The target is the bacterial large ribosomal subunit protein uL29.

Target sequence: MANKTEEYKDYTKLEIEDKLRQLEEELFTLRVKIKAFKLDKPHRIKLTRRNIARLKTFLKQIELKENNGR

Starting nanobody, numbered sequentially along the chain: QVQLQQSGGGLVQAGGSLRLSCAASGRTFGIVIMGWFRQAPGKEREFVGGIYRFTGDTTYADSVRGRFTISRDDAKATVYLQMNSLKPEDTAVYYCATSDSLLDIDDPSGYDIWGQGTQVTVSS

Here is the predicted structure of the unmutated complex.
């Protein structure tokens, strides 16, 4: 049960796509920081990837509703 | 635009339990993490634990792991900090906070919206 109807009622597909671009850039930055500073935070990469995947699922759900005429 | 309202603090004997609440209102889509921090007198604000918005995954500071649990109630837009086996060293003002960035869940400088704080006092 990941989606509250209220969480994306007011958001456009473009806003979600923009947030995804931001989060992908953050994932890249995190990988660079961990390698550059030899930080012991491999769990953080996994958690970041999981959150990006969940937001991609929200985007897919919006696209499916648009195709169904909803 | 997002506001955080905290509740649930107080005085408790060592070994006891408290549950803190942090209710979010406003336009919350941009929030991607919520964190709990605490500040004891004369010390810097320190990370307690946090929750990732989309997956619900949690992470904790070593000093509280196994004793504190973060949960949420999506219907109430509320995040909880369940604190068990409390020690006098847990005495502090506790803050919840949110960020629109996933980078630094454990760094207070990465958070831009903060709750008002609630006092937790653990007597020996």
């Amino acid at each position: 049960m990941a989606n509250k109807t209220e969480e994306y009622k007011d958001y456009t597909k473009l806003e979600i796509e923009d947030k995804l671009r931001q989060l992908e850039e953050e994932l890249f930055t995190l990988r660079v920081k961990i390698k550059a500073f030899k930080l012991d935070k491999p769990h953080r990469i996994k958690l970041t990837r999981r959150n990006i995947a969940r937001l991609k699922t929200f985007l897919k759900q919006i696209e499916l509703k648009e195709n169904n005429g909803r | 635009q997002v506001q955080l309202q905290q509740s649930g603090g107080g005085l408790v004997q060592a070994g006891g339990s408290l549950r803190l609440s942090c209710a979010a209102s406003g336009r919350t889509f941009g929030i991607v993490i919520m964190g709990w921090f605490r500040q004891a007198p004369g010390k810097e604000r320190e990370f307690v634990g946090g929750i990732y918005r989309f997956t619900g995954d949690t992470t904790y500071a070593d000093s509280v792991r196994g004793r504190f649990t973060i949960s949420r109630d999506d219907a109430k837009a509320t995040v909880y900090l369940q604190m068990n086996s409390l020690k006098p060293e847990d005495t502090a003002v506790y803050y919840c906070a949110t960020s629109d960035s996933l980078l630094d869940i454990d760094d207070p400088s990465g958070y831009d919206i903060w709750g008002q704080g609630t006092q937790v006092t653990v007597s020996s």

All structures and binding outcomes here are computed predictions, not measurements.

What does F29L do in the nanobody's CDR1 loop?

Prediction: The calculation disfavors it. Phe29 packs against the target's Tyr11, Ile16 and Lys19, while the smaller leucine keeps Tyr11 but trades the others for Glu15. Neighboring Gly30 also loses its backbone hydrogen bond to Lys19, suggesting that the ring helps seat the loop.

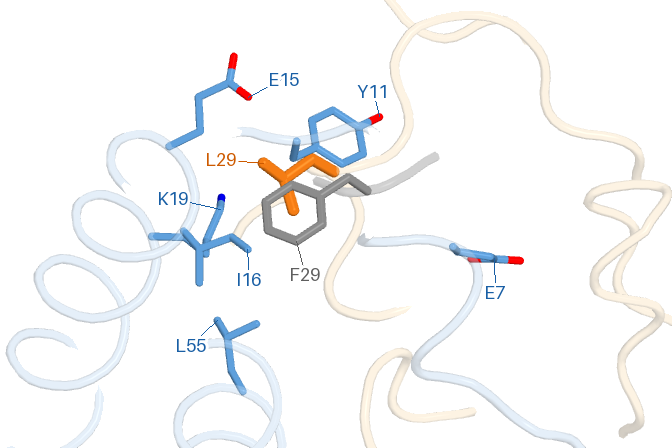
F29L near target Tyr11, Ile16 and Lys19, with the old side chain gray, the new one orange and target residues blue. These views use one predicted model apiece and draw its polar contacts as dashes; the discussion ignores those that don't recur across predictions.

How does Y52F/L103S, spanning CDR2 and CDR3, fare?

Prediction: It is disfavored. In the baseline, still the starting design, Tyr52 rests on the target's Leu47 and Asn51, and Leu103 on its Glu26 and Leu30. The variant has no reliable pose, leaving the cause open.

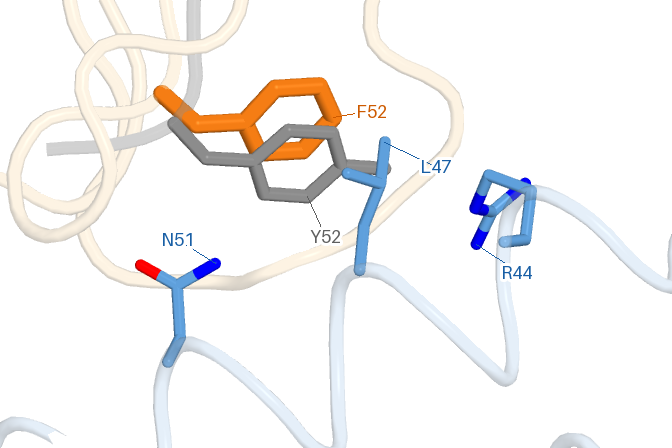
Y52F beside target Arg44, Leu47 and Asn51.

What if D100Y/D104N removes two negative charges from CDR3?

Prediction: The calculation is indifferent, and the baseline stays. Position 100 hydrogen-bonds to the target's Lys19 and Gln22 through its backbone, which tyrosine does too. Position 104 only grazes the target before and after.

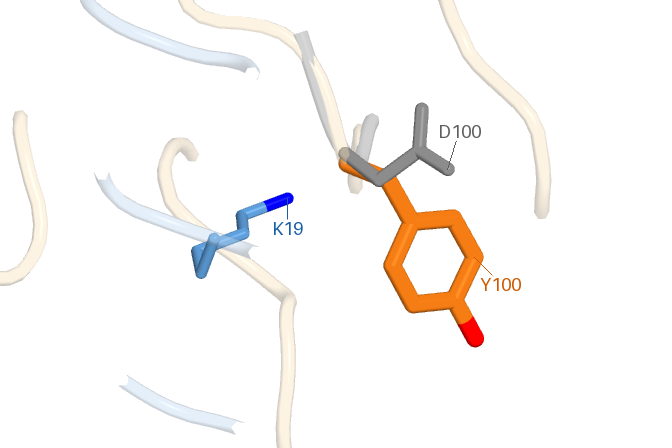
D100Y beside target Lys19.

What about two arginines, Y52R/D106R?

Prediction: The pair is strongly disfavored. Besides changing the packing residue Tyr52, it removes Asp106's salt bridges to the target's Lys41 and Arg44. No dependable pose emerges, but repulsion from this positive patch is a plausible contributor.

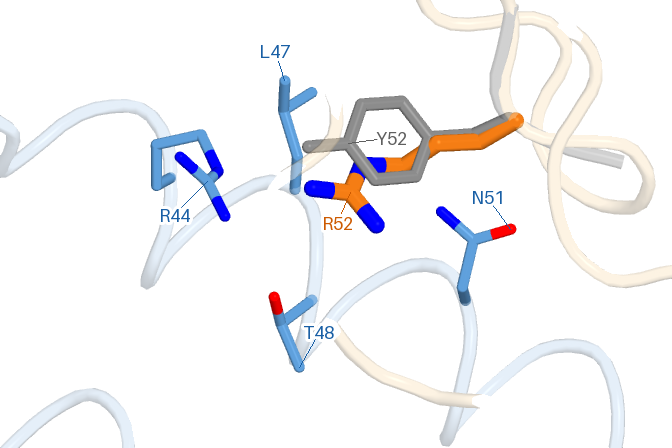
Y52R laid onto the earlier design's pose, near target Arg44, Leu47 and Asn51.

What does L103S do alone?

Prediction: The calculation disfavors it. Small, polar serine gives up leucine's packing on the target's Glu26 and Leu30 and only brushes Arg44. The binder's Asp104 gains a salt bridge to Arg44, but its Thr55 loses hydrogen bonding to Asn51 and its Asp106 lets go of Lys41. Nonpolar bulk seems useful at 103.

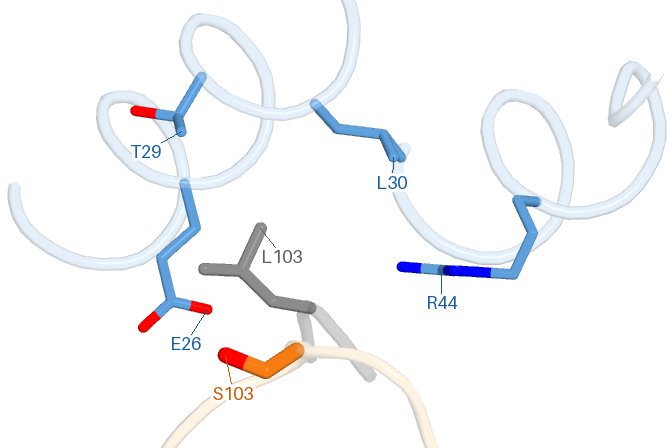
L103S with target Glu26, Thr29, Leu30 and Arg44.

How does CDR2 respond to R53H/T55L?

Prediction: This variant is heavily disfavored and cannot be placed with confidence. Arg53 forms a salt bridge with the target's Glu7, which mostly neutral histidine would struggle to replace. Thr55 hydrogen-bonds to the target's Asn51, and leucine lacks its hydroxyl. Either change could matter.

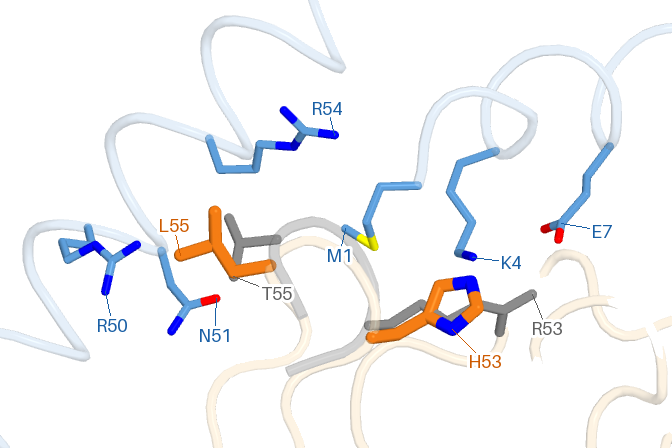
R53H and T55L near target Glu7, Arg50 and Asn51.

And the single replacement R53T?

Prediction: It is disfavored. Short, uncharged threonine loses the salt bridge to the target's Glu7 and scarcely reaches Met1 and Asn51. The binder's Thr55 and Asp106 also lose their bonds to Asn51 and Lys41, so arginine may help position the wider interface.

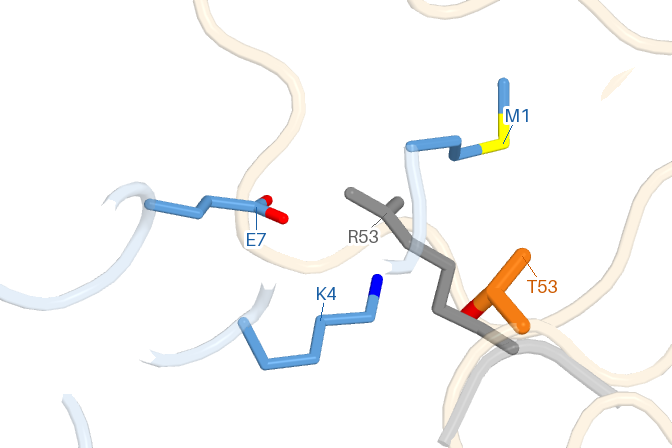
R53T near target Met1, Lys4 and Glu7.

What comes of D57Q/D100I?

Prediction: The calculation strongly disfavors it and finds no trustworthy pose. Asp57 in CDR2 lies against the target's Leu47 and pairs with Arg50, a salt bridge neutral glutamine cannot make. Branched isoleucine might also disturb the backbone bonds at 100, and the effects cannot be separated.

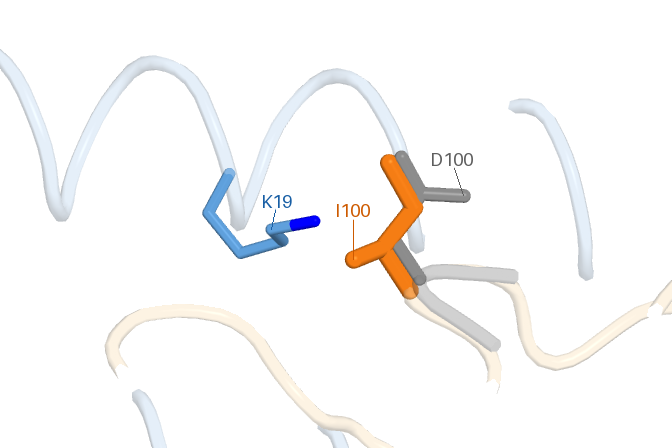
D100I laid onto the earlier design's pose, beside target Lys19.

What does Y52F do by itself?

Prediction: It is neither favored nor disfavored, so the baseline is kept. Phenylalanine packs on the target's Leu47 and Asn51 as tyrosine does, although the binder's Thr55 loses its backbone bond to Asn51. The hydroxyl looks dispensable, which points to L103S as the main cost in Y52F/L103S.

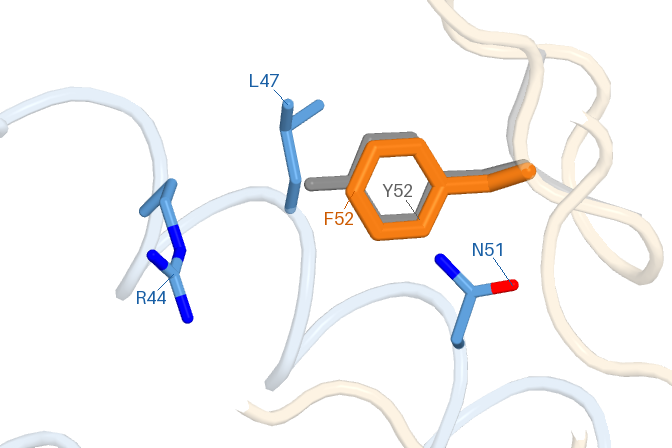
Y52F with target Arg44, Leu47 and Asn51.

Where does R53P/S101Q land?

Prediction: It is disfavored, with an uncertain pose. Proline removes the charge that pairs with the target's Glu7 and constrains the CDR2 backbone. In CDR3, longer glutamine may not reproduce Ser101's hydrogen bond to the target's Glu26.

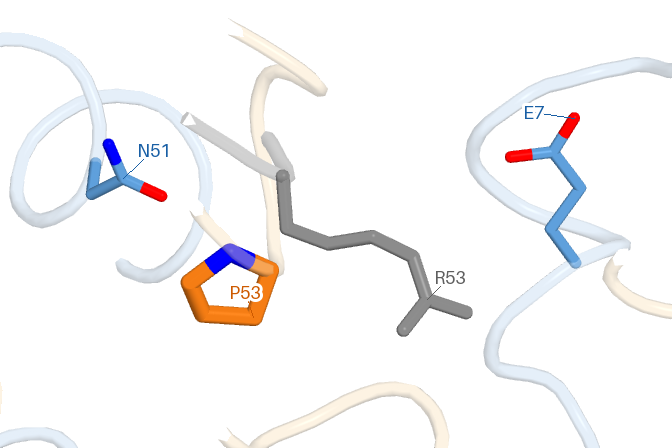
R53P near target Glu7 and Asn51.

What happens when R27D reverses a charge in CDR1?

Prediction: The reversal is strongly disfavored. Arg27 forms a salt bridge with the target's Glu15, packs on Tyr11 and hydrogen-bonds to the backbone of Asp10. The variant's pose is unresolved, but a short acidic side chain would probably lose these contacts and be repelled by Glu15.

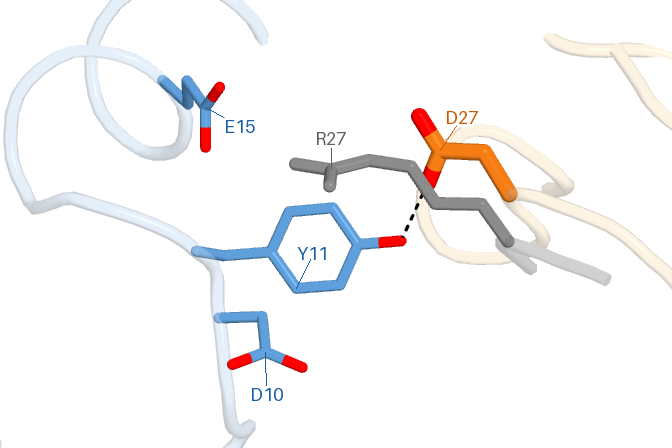
R27D near target Asp10, Tyr11 and Glu15.

Does trimming a methyl group with I33V in CDR1 matter?

Prediction: The calculation favors it, and it becomes the baseline. Neither isoleucine nor valine touches the target steadily, and the binder's Asp74 now sits near the like-charged target Glu7. The contacts do not explain the gain, which might come from a shift within the nanobody.

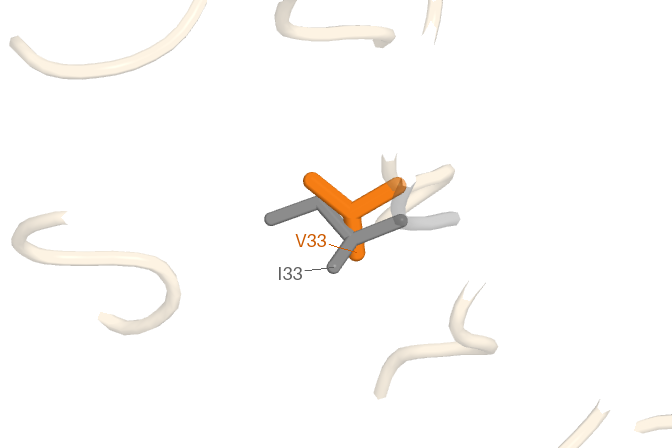
I33V, with no target residue close enough to draw.

With Val33 carried forward, how does L102I/L103Q in CDR3 do?

Prediction: It is heavily disfavored. Isoleucine at 102 keeps the target's Thr48 and adds Asn51, but loses packing on Leu23 and a backbone bond to Arg44. Polar glutamine at 103 leaves Glu26, Thr29 and Leu30, much as serine does. The binder's Arg27 also loses Tyr11 and Glu15, so the disruption extends beyond CDR3.

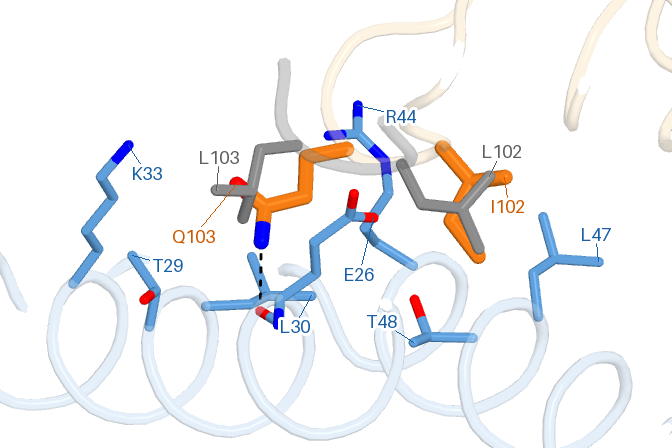
L102I and L103Q near target Glu26, Leu30, Arg44 and Thr48.

What is the effect of G56K/S101G?

Prediction: The pair is disfavored. Position 56 in CDR2 makes no lasting target contact either way, while glycine at 101 loses serine's hydrogen bond to the target's Glu26. A salt bridge that Asp104 makes to the target's Lys33 in this baseline also goes. The missing hydroxyl is a plausible cause, though Lys56 could alter its own loop.

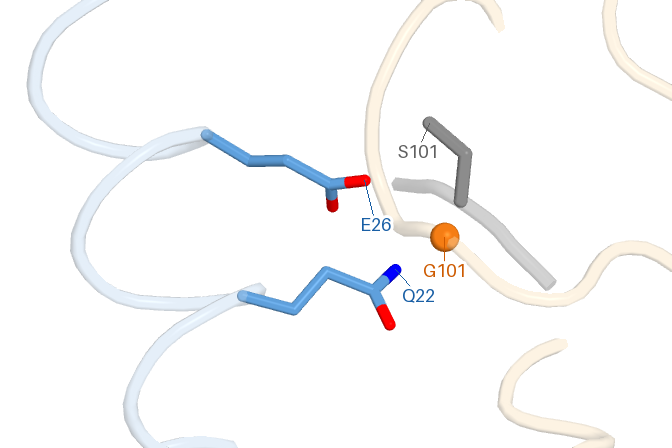
S101G beside target Gln22 and Glu26.

How about F54N/D104R?

Prediction: The calculation strongly disfavors it, and no pose is convincing. Phe54 in CDR2 packs against the target's Tyr8, Asn51, Arg54 and Leu55, a surface asparagine is probably too small and polar to cover. Arginine at 104 also puts a positive charge where aspartate pairs with the target's Lys33.

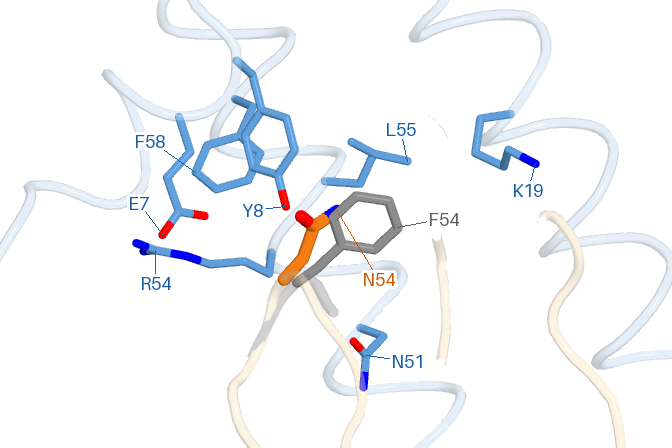
F54N laid onto the earlier design's pose, near target Tyr8, Asn51, Arg54 and Leu55.

How does F29L behave alongside Val33?

Prediction: It is again disfavored. Leucine keeps the target's Tyr11 and Glu15 but loses Ile16, and the binder's Thr55 drops its backbone bond to Asn51. Ile16 is lost in both backgrounds, suggesting that the ring's reach matters.

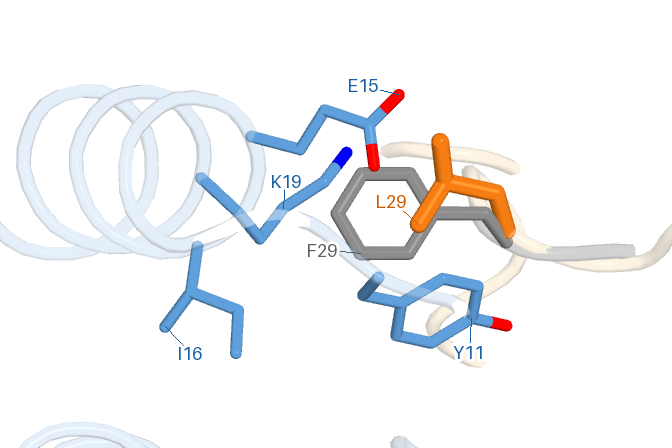
F29L with target Tyr11, Glu15, Ile16 and Lys19.

What does D104F/I105Q do in CDR3?

Prediction: This variant is strongly disfavored. Phenylalanine packs on the target's Lys33 in place of the salt bridge, and glutamine largely gives up Ile105's packing on Arg44. The binder's Phe29, Phe54 and Thr55 lose contacts too. Since D100Y/D104N is tolerated in the starting design, the lost charge may not be the whole explanation.

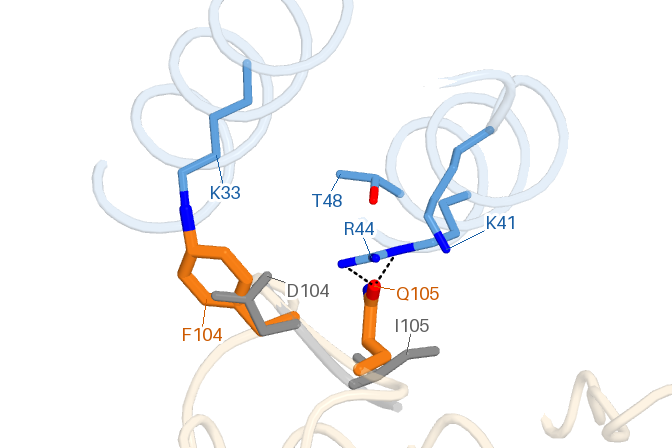
D104F and I105Q near target Lys33, Lys41 and Arg44.

What about isoleucine in CDR1, with F29I?

Prediction: The calculation disfavors it. Like leucine, it touches the target's Tyr11 and Glu15 but misses Ile16. The backbone bond to Tyr11 disappears, as does Arg27's packing on that residue. Being hydrophobic is apparently not enough here.

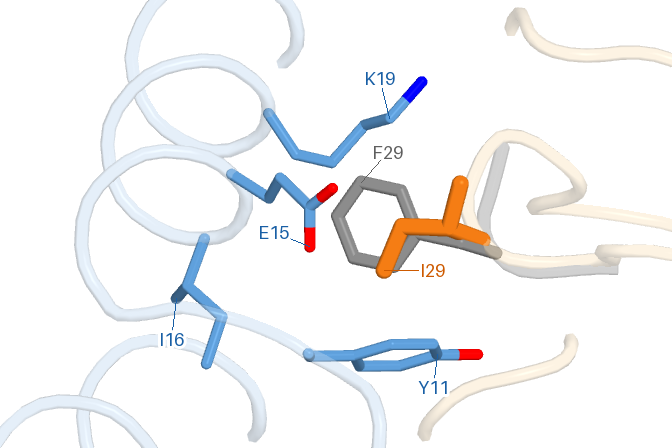
F29I with target Tyr11, Glu15, Ile16 and Lys19.

How does L102F/D107G in CDR3 fare?

Prediction: It is favored and becomes the baseline. Phe102 keeps leucine's packing on the target's Leu23 and Thr48 and its backbone bonds to Glu26 and Arg44, while adding Asn51. The binder's Val32 now packs on Leu23, and Phe54 and Asp100 gain backbone bonds to Arg54 and Lys19. Position 107 has no steady target contact. The ring may fill the site better, but glycine could also help the loop settle, so neither gets sole credit.

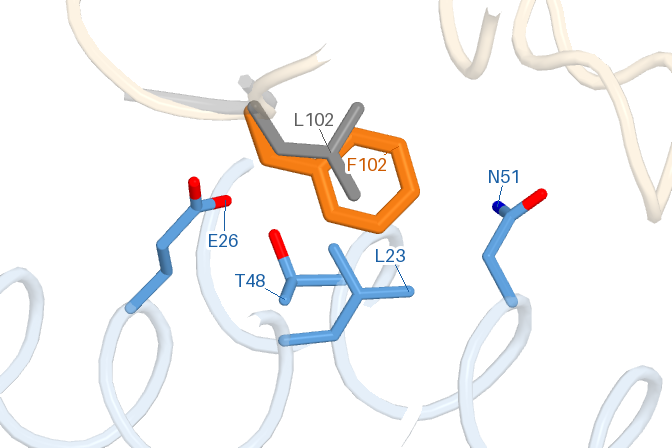
L102F among target Leu23, Glu26, Thr48 and Asn51.

The best design overall carries I33V/L102F/D107G. The calculation strongly favors it over the start, with moderate confidence in its interface.

Final sequence: QVQLQQSGGGLVQAGGSLRLSCAASGRTFGIVVMGWFRQAPGKEREFVGGIYRFTGDTTYADSVRGRFTISRDDAKATVYLQMNSLKPEDTAVYYCATSDSFLDIDGPSGYDIWGQGTQVTVSS

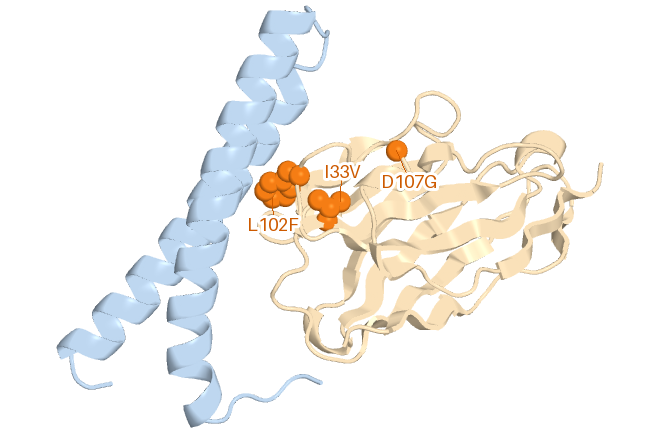
The final complex, with the target pale blue, the binder pale orange and the changed side chains as orange spheres.

Against this largely helical site, the predictions favor large nonpolar side chains supported by matched charges. Phenylalanine at binder position 29 reaches the target's Ile16, and either tyrosine or phenylalanine at 52 covers Leu47 and Asn51. Leucine at 103 covers Glu26, Thr29 and Leu30. Phe54, Phe102 and Ile105 complete the packing, and Val33 helps without steady contact.

On the polar side, the predictions favor arginine at 27, facing the target's Glu15, and at 53, although the bridge to Glu7 is absent from the final model. They also support keeping Asp57 and Asp106 opposite Arg50 and Lys41, and the hydroxyls of Thr55 and Ser101 toward Asn51 and Glu26. Those positions, like 54, 102 and 105, change only in paired replacements, so their evidence is weaker. The calculation argues against aliphatic substitutes at 29, polar residues at 103, removing the charge at 53, and placing like charges across the interface.